The target is E9imm peptide: MVDAAGVGRSEAVVLVQRIMDADYAAGSEADGWLDTLEGTLGCPSGYLSDLIFWPADGELSADEVVEKALAYRPVAL

The starting binder is a nanobody, numbered sequentially along its chain: QVQLVESGGGLVQAGASLRLSCAASGSIDSDAYIAMGWYRQAPGKQRELVAAIAGGRGYTNYADSVKGRFTISRDRAKNMVYLQMNSLKPEDTAVYYCNFRAPLGGEIYESWGQGTQVTVSS

This is the structural model for those sequences.
């Protein structure tokens, strides 16, 4: 599902993979993608960066990063 | 190929402060998404993350055991990262290692420093 911010699940995986591949013009572009992803996926600032760079259980694939971000829930309704 | 040199370790009494420095050199793309930080390893224990700072916005991550006592900061122009360690405890005794991570070809490139000893006596 895509909200008004414009990022679906498969687009999120592509952006995470691009960060991992260093497929950006500058680190500020990657920062912008991370901000968009955090807002769209509903996870806190820095959460995705932690999963990419300091994973608890070893390096994650881009799909796994997005799955973990989507599993992030504040206290349920 | 990034080389890391730590400094600032030593022997201090509990409750004291200490500031670690890490200088990064080599082939560093200043426009890359760079993560740097500190890990520590006490004898007989696994190396654990202490604090890290990443990206142009400077996202920080701290181990729970150091939150409120340690502060990571950096000087991007000098490729330096610092760890201010306040209210030191004997359990902070460890070799502290600087760490550098950056994306490279679908993987994370990683480099480590040689380590600097921090010893906190009671």

Nothing here has been tested at the bench; all structures and effects on binding are model predictions.

The first mutant is G56E, in the binder's CDR2, where the backbone of Gly56 hydrogen-bonds to target Asp31. It is predicted to be affinity-reducing, so the starting design remains the reference, our best design so far. The model finds no reliable binding pose. In this setting, a carboxylate beside the acidic Asp31 may be costly, as may the loss of glycine's flexibility.

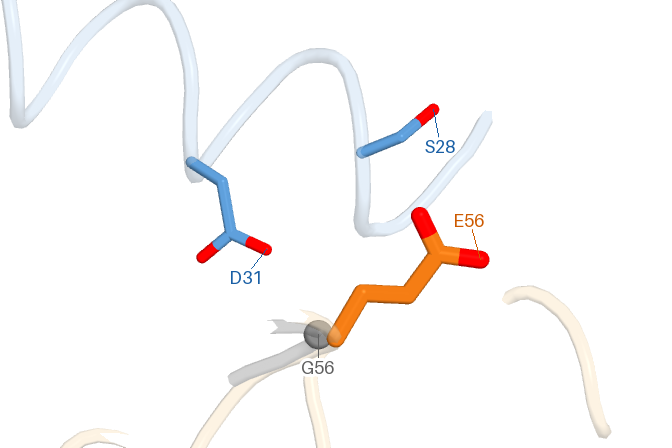
G56E beside target Ser28 and Asp31, with the old side chain in gray, the new one in orange and target residues in blue. The close-ups each come from a single predicted structure, whose polar contacts are dashed; the text follows the consensus of the predictions, so the two can differ.

A35I enlarges a CDR1 alanine that rests against target Phe53 and Trp54. Next to the reference, this mutant is predicted to bind worse. Its placement on the target is uncertain; perhaps the starting arrangement leaves too little room for a branched side chain.

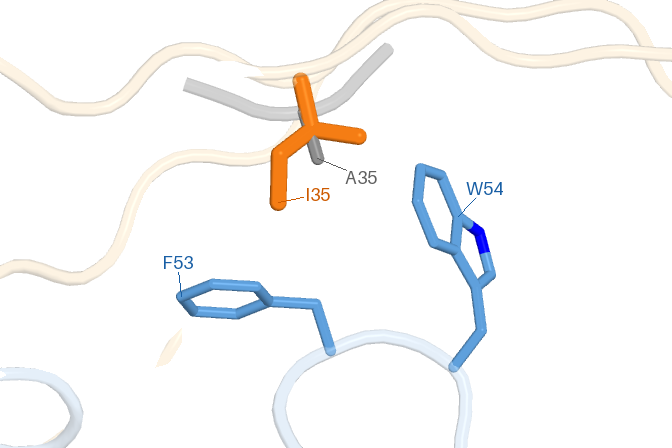
A35I with target Phe53 and Trp54.

A52M replaces a CDR2 alanine that also lies against target Trp54. The mutant probably binds less strongly, according to the model. No dependable pose emerges, and a plausible reading is that methionine crowds the indole ring.

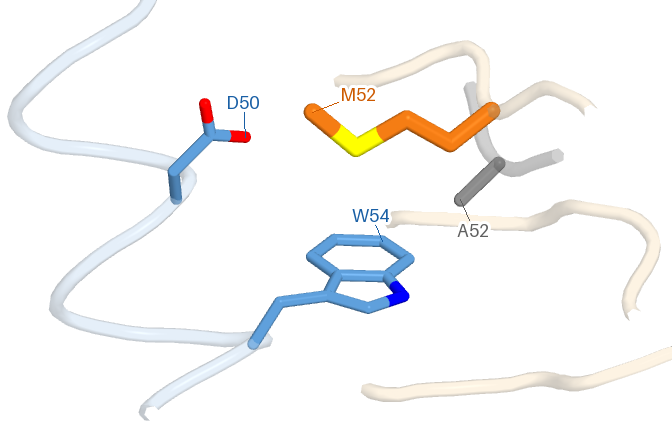
A52M with target Asp50 and Trp54.

In CDR3, P103L removes a proline that contacts target Ile19, Met20, Ala22 and Phe53. The predicted association is weaker than in the reference, and the complex is poorly defined. Leucine keeps the nonpolar character, so the difficulty may be its shape or the loss of proline's restraint on the loop.

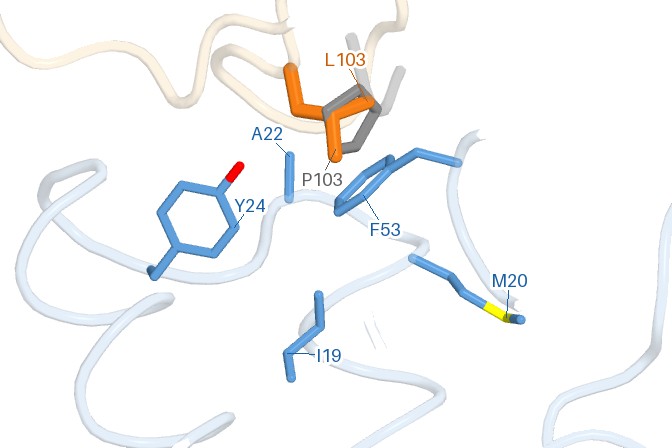
P103L with target Ile19, Met20, Ala22, Tyr24 and Phe53.

I108R puts a positive charge in CDR3, where Ile108 leans on target Phe53. The substitution is expected to reduce affinity. The model cannot place the mutant with confidence, possibly because a long, charged side chain is a poor replacement for a compact hydrophobic one here.

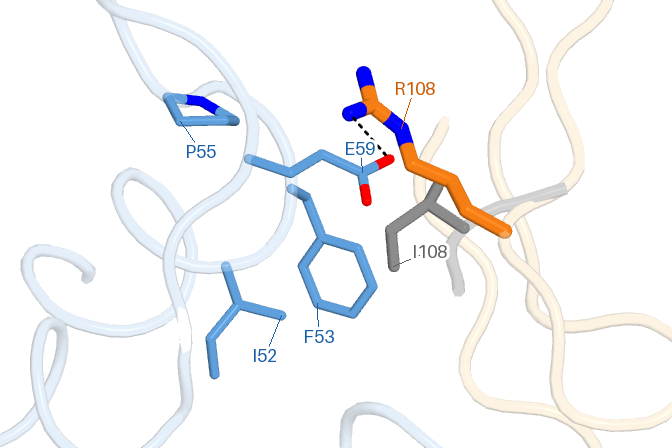
I108R near target Ile52, Phe53, Pro55 and Glu59.

G56I returns to the glycine whose backbone bonds to target Asp31. The mutant underperforms the reference in the prediction, again without a settled pose. Since isoleucine is uncharged, repulsion cannot explain both results at this position; the starting loop arrangement may simply favor glycine.

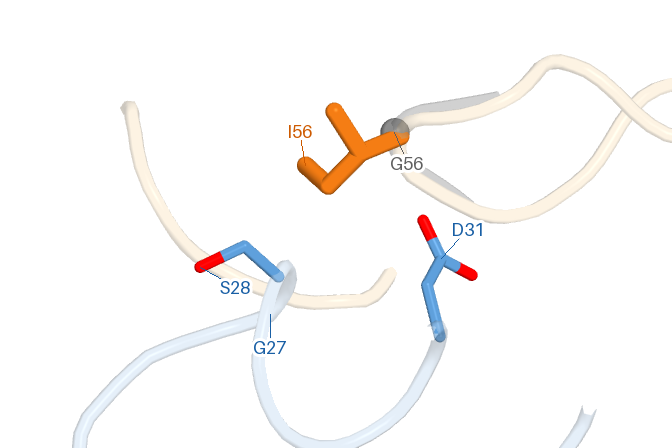
G56I near target Gly27, Ser28 and Asp31.

The next mutant combines A35L, Y59H and R101L. Binder Ala35 and Arg101 both touch target Phe53 and Trp54, and Arg101 also hydrogen-bonds to the Phe53 backbone. Binder Tyr59, in CDR2, bonds to target Asp35 and rests on Gly46. The combination is computed to be affinity-reducing and gives no trustworthy pose. Leucine cannot make arginine's side-chain hydrogen bonds, and histidine has less reach than tyrosine, but we cannot assign the loss to any one substitution.

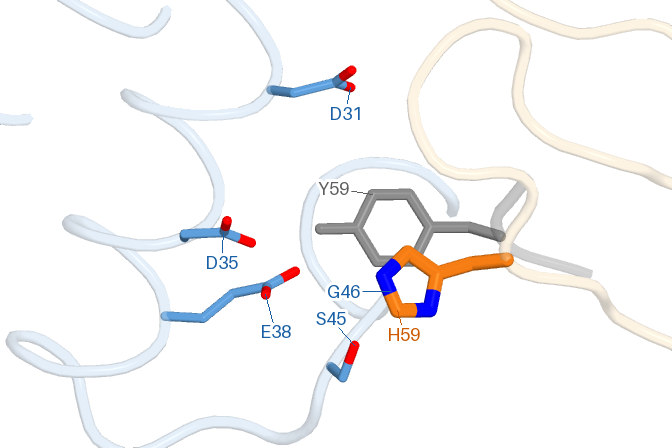
Y59H near target Asp31, Asp35, Glu38, Ser45 and Gly46, with the mutant laid onto the earlier design's pose.

I108E places a negative charge where the binder's isoleucine meets target Phe53. Compared with the reference, it is predicted to bind worse, and its position is unresolved. Both charges have now fared badly, which suggests that the starting interface relies on nonpolar contact here.

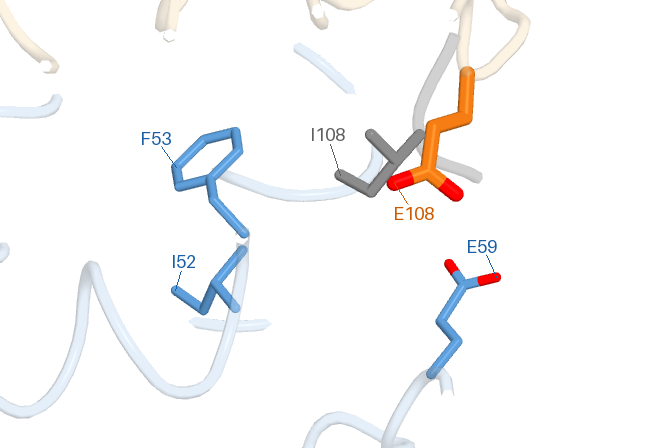
I108E near target Ile52, Phe53 and Glu59, with the mutant laid onto the earlier design's pose.

G105R changes a CDR3 glycine that only grazes target Met20 and Asp21. The model indicates that this mutant probably binds less strongly, and offers no convincing pose. Arginine could in principle pair with Asp21, but the starting loop may not accommodate its bulk.

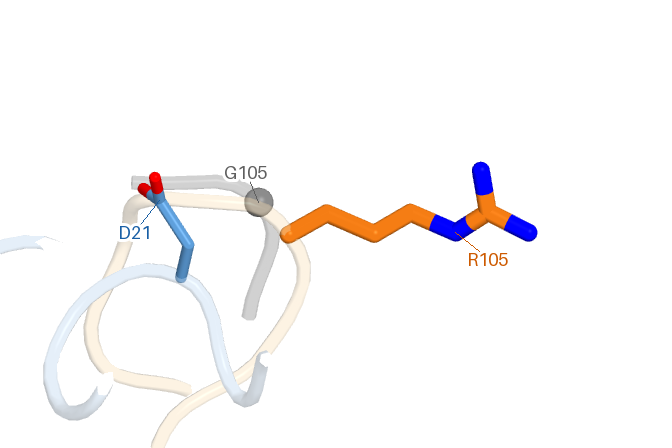
G105R near target Asp21.

A32Y adds an aromatic ring in CDR1, where Ala32 makes slight contact with target Tyr24 and Gly27. The modelled interaction is weaker than the reference's. With no clear pose to inspect, the cause stays open, although light contact need not mean there is room for a ring.

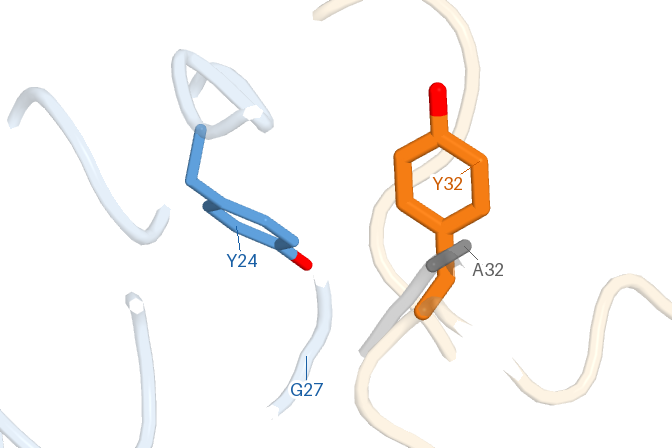
A32Y with target Tyr24 and Gly27.

Y33T shrinks a well-connected CDR1 residue. Binder Tyr33 lies against target Ala30, Asp31, Leu34 and Phe53, and makes hydrogen bonds with Tyr24 and Ser49. The substitution is predicted to reduce affinity, and the mutant cannot be positioned reliably. Threonine retains a hydroxyl but is presumably too short to cover the same surface.

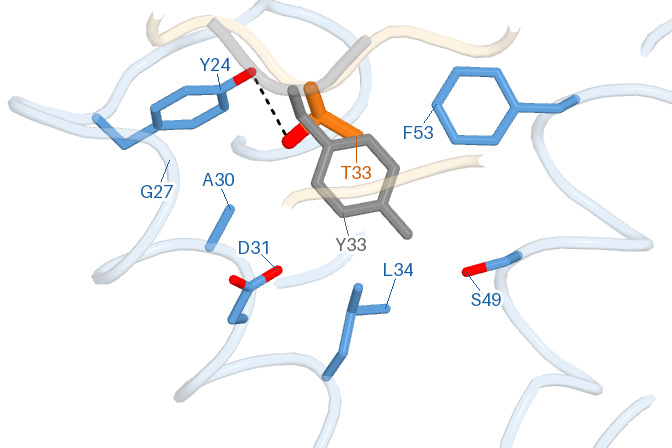
Y33T among target Tyr24, Gly27, Ala30, Asp31, Leu34, Ser49 and Phe53.

Now consider G56E, P103F and G106R together. Binder Gly56 bonds to target Asp31, Pro103 contacts Ile19, Met20, Ala22 and Phe53, and the backbone of Gly106 in CDR3 bonds to Met20 and Asp21. This mutant is predicted to outperform the reference by a wide margin, and becomes the new reference with all three substitutions.

Binder Phe103 sits against target Ala22 and Phe53, while Arg106 forms a backbone hydrogen bond with Ala22 and a salt bridge with Asp23. Binder Glu56 keeps the backbone bond to target Asp31 despite their like charges. Elsewhere, binder Tyr33 trades its backbone bond to Tyr24 for packing against Tyr24 and Gly27, and binder Ala35 loses touch with Phe53. A ring on the nonpolar patch and a cation beside an aspartate both make chemical sense, and CDR3 appears to settle differently. Still, none of the substitutions can be credited individually, and G56E was unfavorable alone.

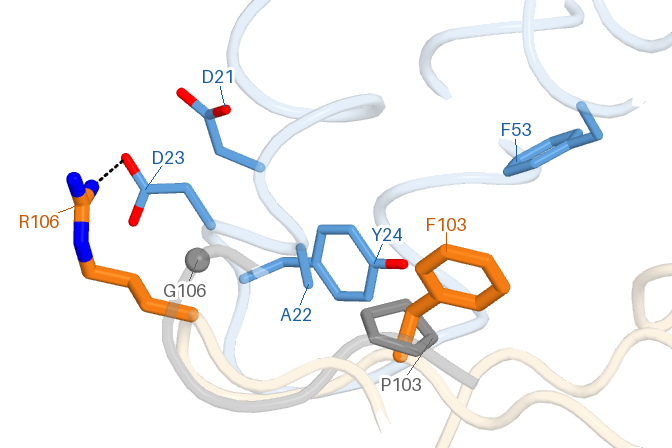
P103F and G106R with target Asp21, Ala22, Asp23, Tyr24 and Phe53, with the old binder laid onto the new pose.

G105N alters a binder glycine whose backbone now hydrogen-bonds to the backbones of target Ala22 and Tyr24. The prediction classes it as affinity-enhancing, and it joins the reference. Asn105 keeps the same bonds, and binder Ala35 picks up contact with Trp54. The contacts do little to explain the gain, though asparagine may steady the turn, since it tolerates many conformations typical of glycine.

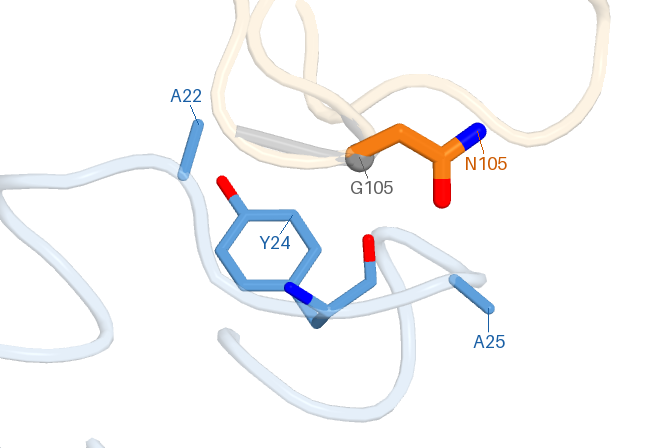
G105N with target Ala22, Tyr24 and Ala25.

A35I is tried on this background, where the binder's alanine contacts target Trp54 but not Phe53. Next to the reference, the mutant is predicted to bind better, and the substitution is kept. Ile35 reaches both rings. Binder Arg57 gains salt bridges to target Asp31 and Glu38, and Tyr59 gains a hydrogen bond to Asp50, while the binder gives up some packing on Leu34 and Trp54. The same substitution was unfavorable in the starting design, so the intervening changes have probably opened a space that isoleucine can fill.

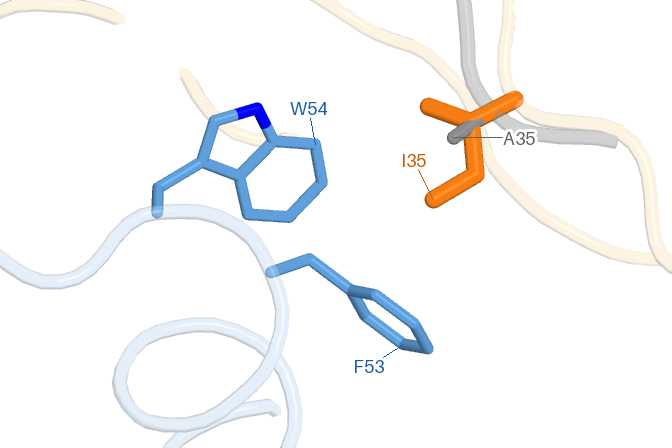
A35I on the updated binder, with target Phe53 and Trp54.

Y33A removes the binder ring that now spans target Tyr24, Gly27, Ala30, Asp31 and Phe53. By the model's estimate, the mutant probably binds less strongly. Ala33 reaches only Tyr24. Binder Arg57 also loses its hold on target Asp31, and framework Tyr39 loses its hydrogen bond to Trp54. As with threonine, a small side chain seems unable to replace tyrosine's broad contact.

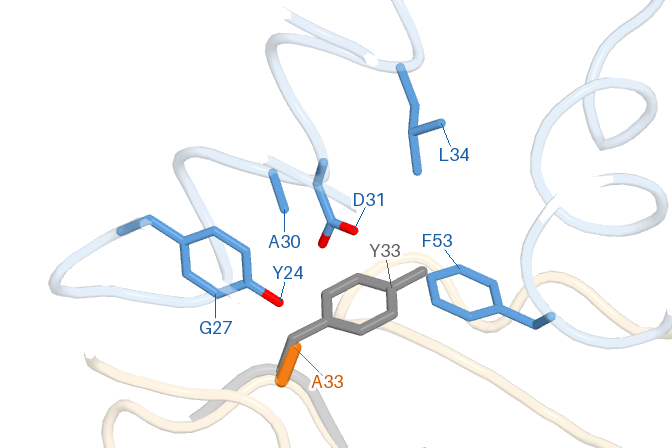
Y33A among target Tyr24, Gly27, Ala30, Asp31, Leu34 and Phe53.

I35V, A52W and F103M come as a set. In the reference, Ile35 touches target Phe53 and Trp54, Ala52 touches Trp54, and Phe103 touches Ala22, Tyr24 and Phe53. Predicted binding is far weaker than in the reference. Val35 loses Phe53 and Met103 loses Tyr24, whereas Trp52 spreads over target Gly46, Ser49, Asp50 and Trp54 and hydrogen-bonds to Asp50. Added contacts evidently do not guarantee a better fit. Crowding at position 52 would agree with the A52M result, but losing the ring at 103 could also matter.

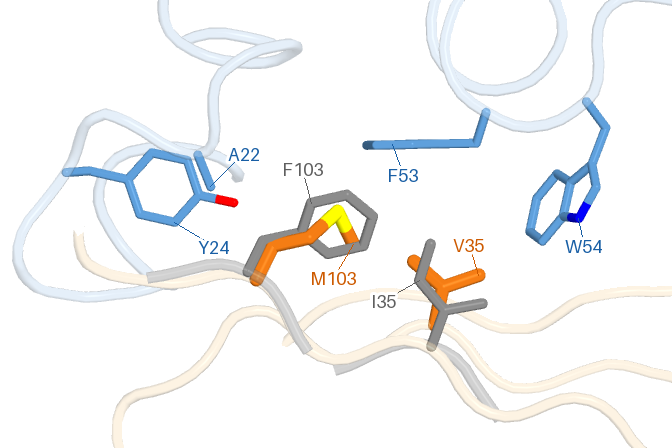
F103M and I35V with target Ala22, Tyr24, Phe53 and Trp54.

I35V alone trims the binder side chain that meets target Phe53 and Trp54. The substitution is predicted to be about neutral for affinity, and the reference keeps isoleucine. Val35 touches both rings here. Binder Arg57 loses its salt bridges to target Asp31 and Glu38 and Tyr39 its bond to Trp54, while other contacts appear, including a hydrogen bond from binder Tyr33 to target Asp31. Either branched residue seems adequate, so the preceding large loss probably involves A52W, F103M or both.

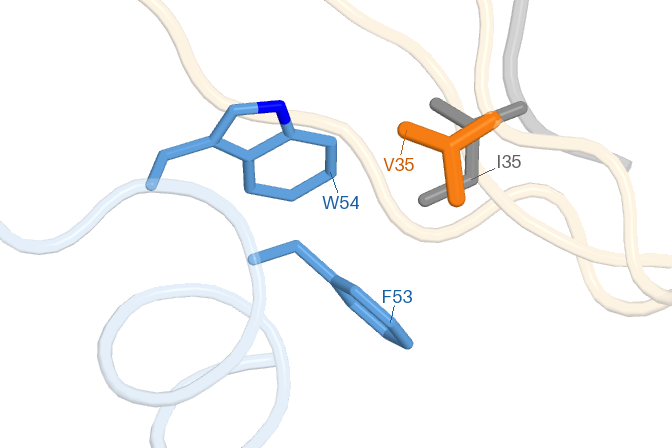
I35V with target Phe53 and Trp54.

Another mutant joins N61Y, F103I and I108V. Binder Asn61, in CDR2, hydrogen-bonds to target Asp50 and touches Trp54; Phe103 contacts Ala22, Tyr24 and Phe53; and Ile108 now only brushes Met20 and Ala22. The mutant underperforms the reference in the calculation. Tyr61 keeps Trp54 but loses the Asp50 bond, Ile103 retains only Ala22, and Val108 makes no lasting contact. Binder Arg57 again loses its bridges to target Asp31 and Glu38. The missing hydrogen bond and aromatic packing are plausible causes, though their effects cannot be separated.

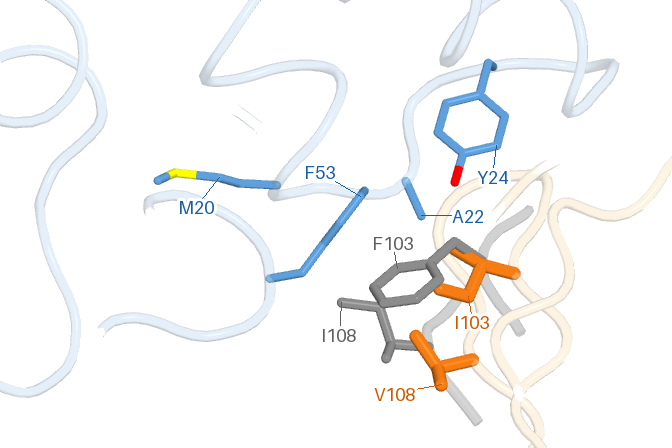
F103I and I108V with target Met20, Ala22, Tyr24 and Phe53.

L104A shortens a CDR3 leucine lying along target Tyr24, Ala25 and Ala26. The mutant is predicted to perform much like the reference, which keeps leucine. Ala104 only skims Ala22, Tyr24 and Ala25, so the leucine's packing apparently contributes little.

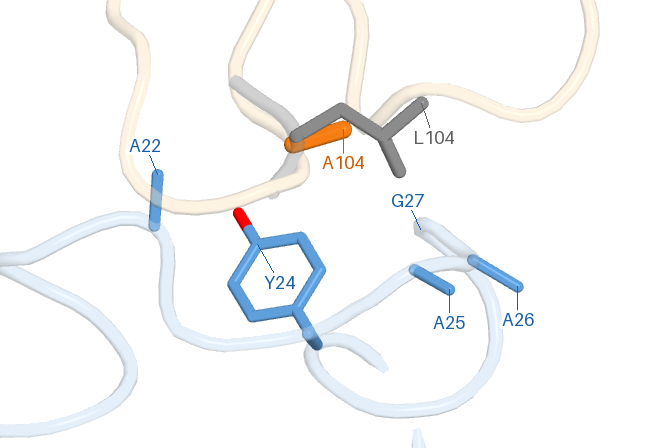
L104A near target Ala22, Tyr24, Ala25, Ala26 and Gly27.

The best design overall carries A35I, G56E, P103F, G105N and G106R. Its interface is modelled with confidence, and it is predicted to bind far better than the starting nanobody: QVQLVESGGGLVQAGASLRLSCAASGSIDSDAYIIMGWYRQAPGKQRELVAAIAGERGYTNYADSVKGRFTISRDRAKNMVYLQMNSLKPEDTAVYYCNFRAFLNREIYESWGQGTQVTVSS

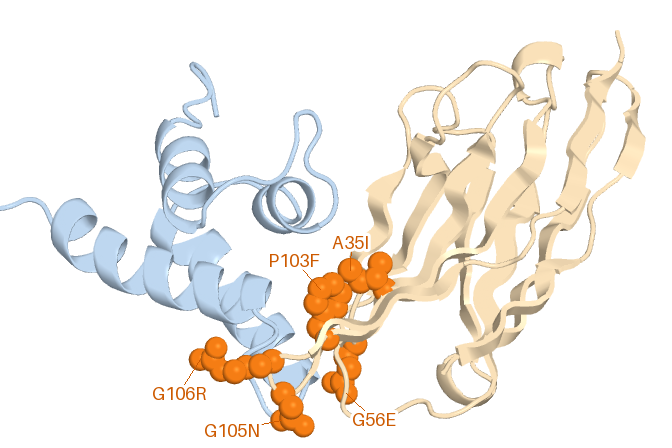
The final complex, with the target in pale blue, the binder in pale orange and side chains that differ from the start as orange spheres.

For this target, the predictions favor a close nonpolar fit around Phe53 and Trp54. The binder supplies it with isoleucine or valine at 35, a small alanine at 52, and framework Leu49. Binder Tyr39 hydrogen-bonds to Trp54, and Arg101 to the Phe53 backbone. Aromatic rings at binder positions 33 and 103 each reach from target Tyr24 to Phe53; the support for Tyr33 is direct, while that for Phe103 comes from combined substitutions.

Around this core, the favored design meets the target's acidic residues with cations and hydrogen-bond donors: binder Arg57 faces Asp31, Asp35 and Glu38, Arg106 faces Asp23, and Tyr59 and Asn61 bond to Asp50. The CDR3 backbone pairs with target Ala22 and Tyr24, with asparagine preferred to glycine at binder position 105. Position 104 tolerates alanine, and Glu56 has no demonstrated benefit of its own.

The predictions argue against shrinking binder Tyr33, enlarging Ala52 or exchanging Phe103 for a nonaromatic residue. In the starting design they also disfavor a charge at 108, arginine at 105, tyrosine at 32, and glutamate or isoleucine alone at 56. Such preferences can depend on the rest of the binder, as A35I shows, so they deserve another look whenever the interface shifts.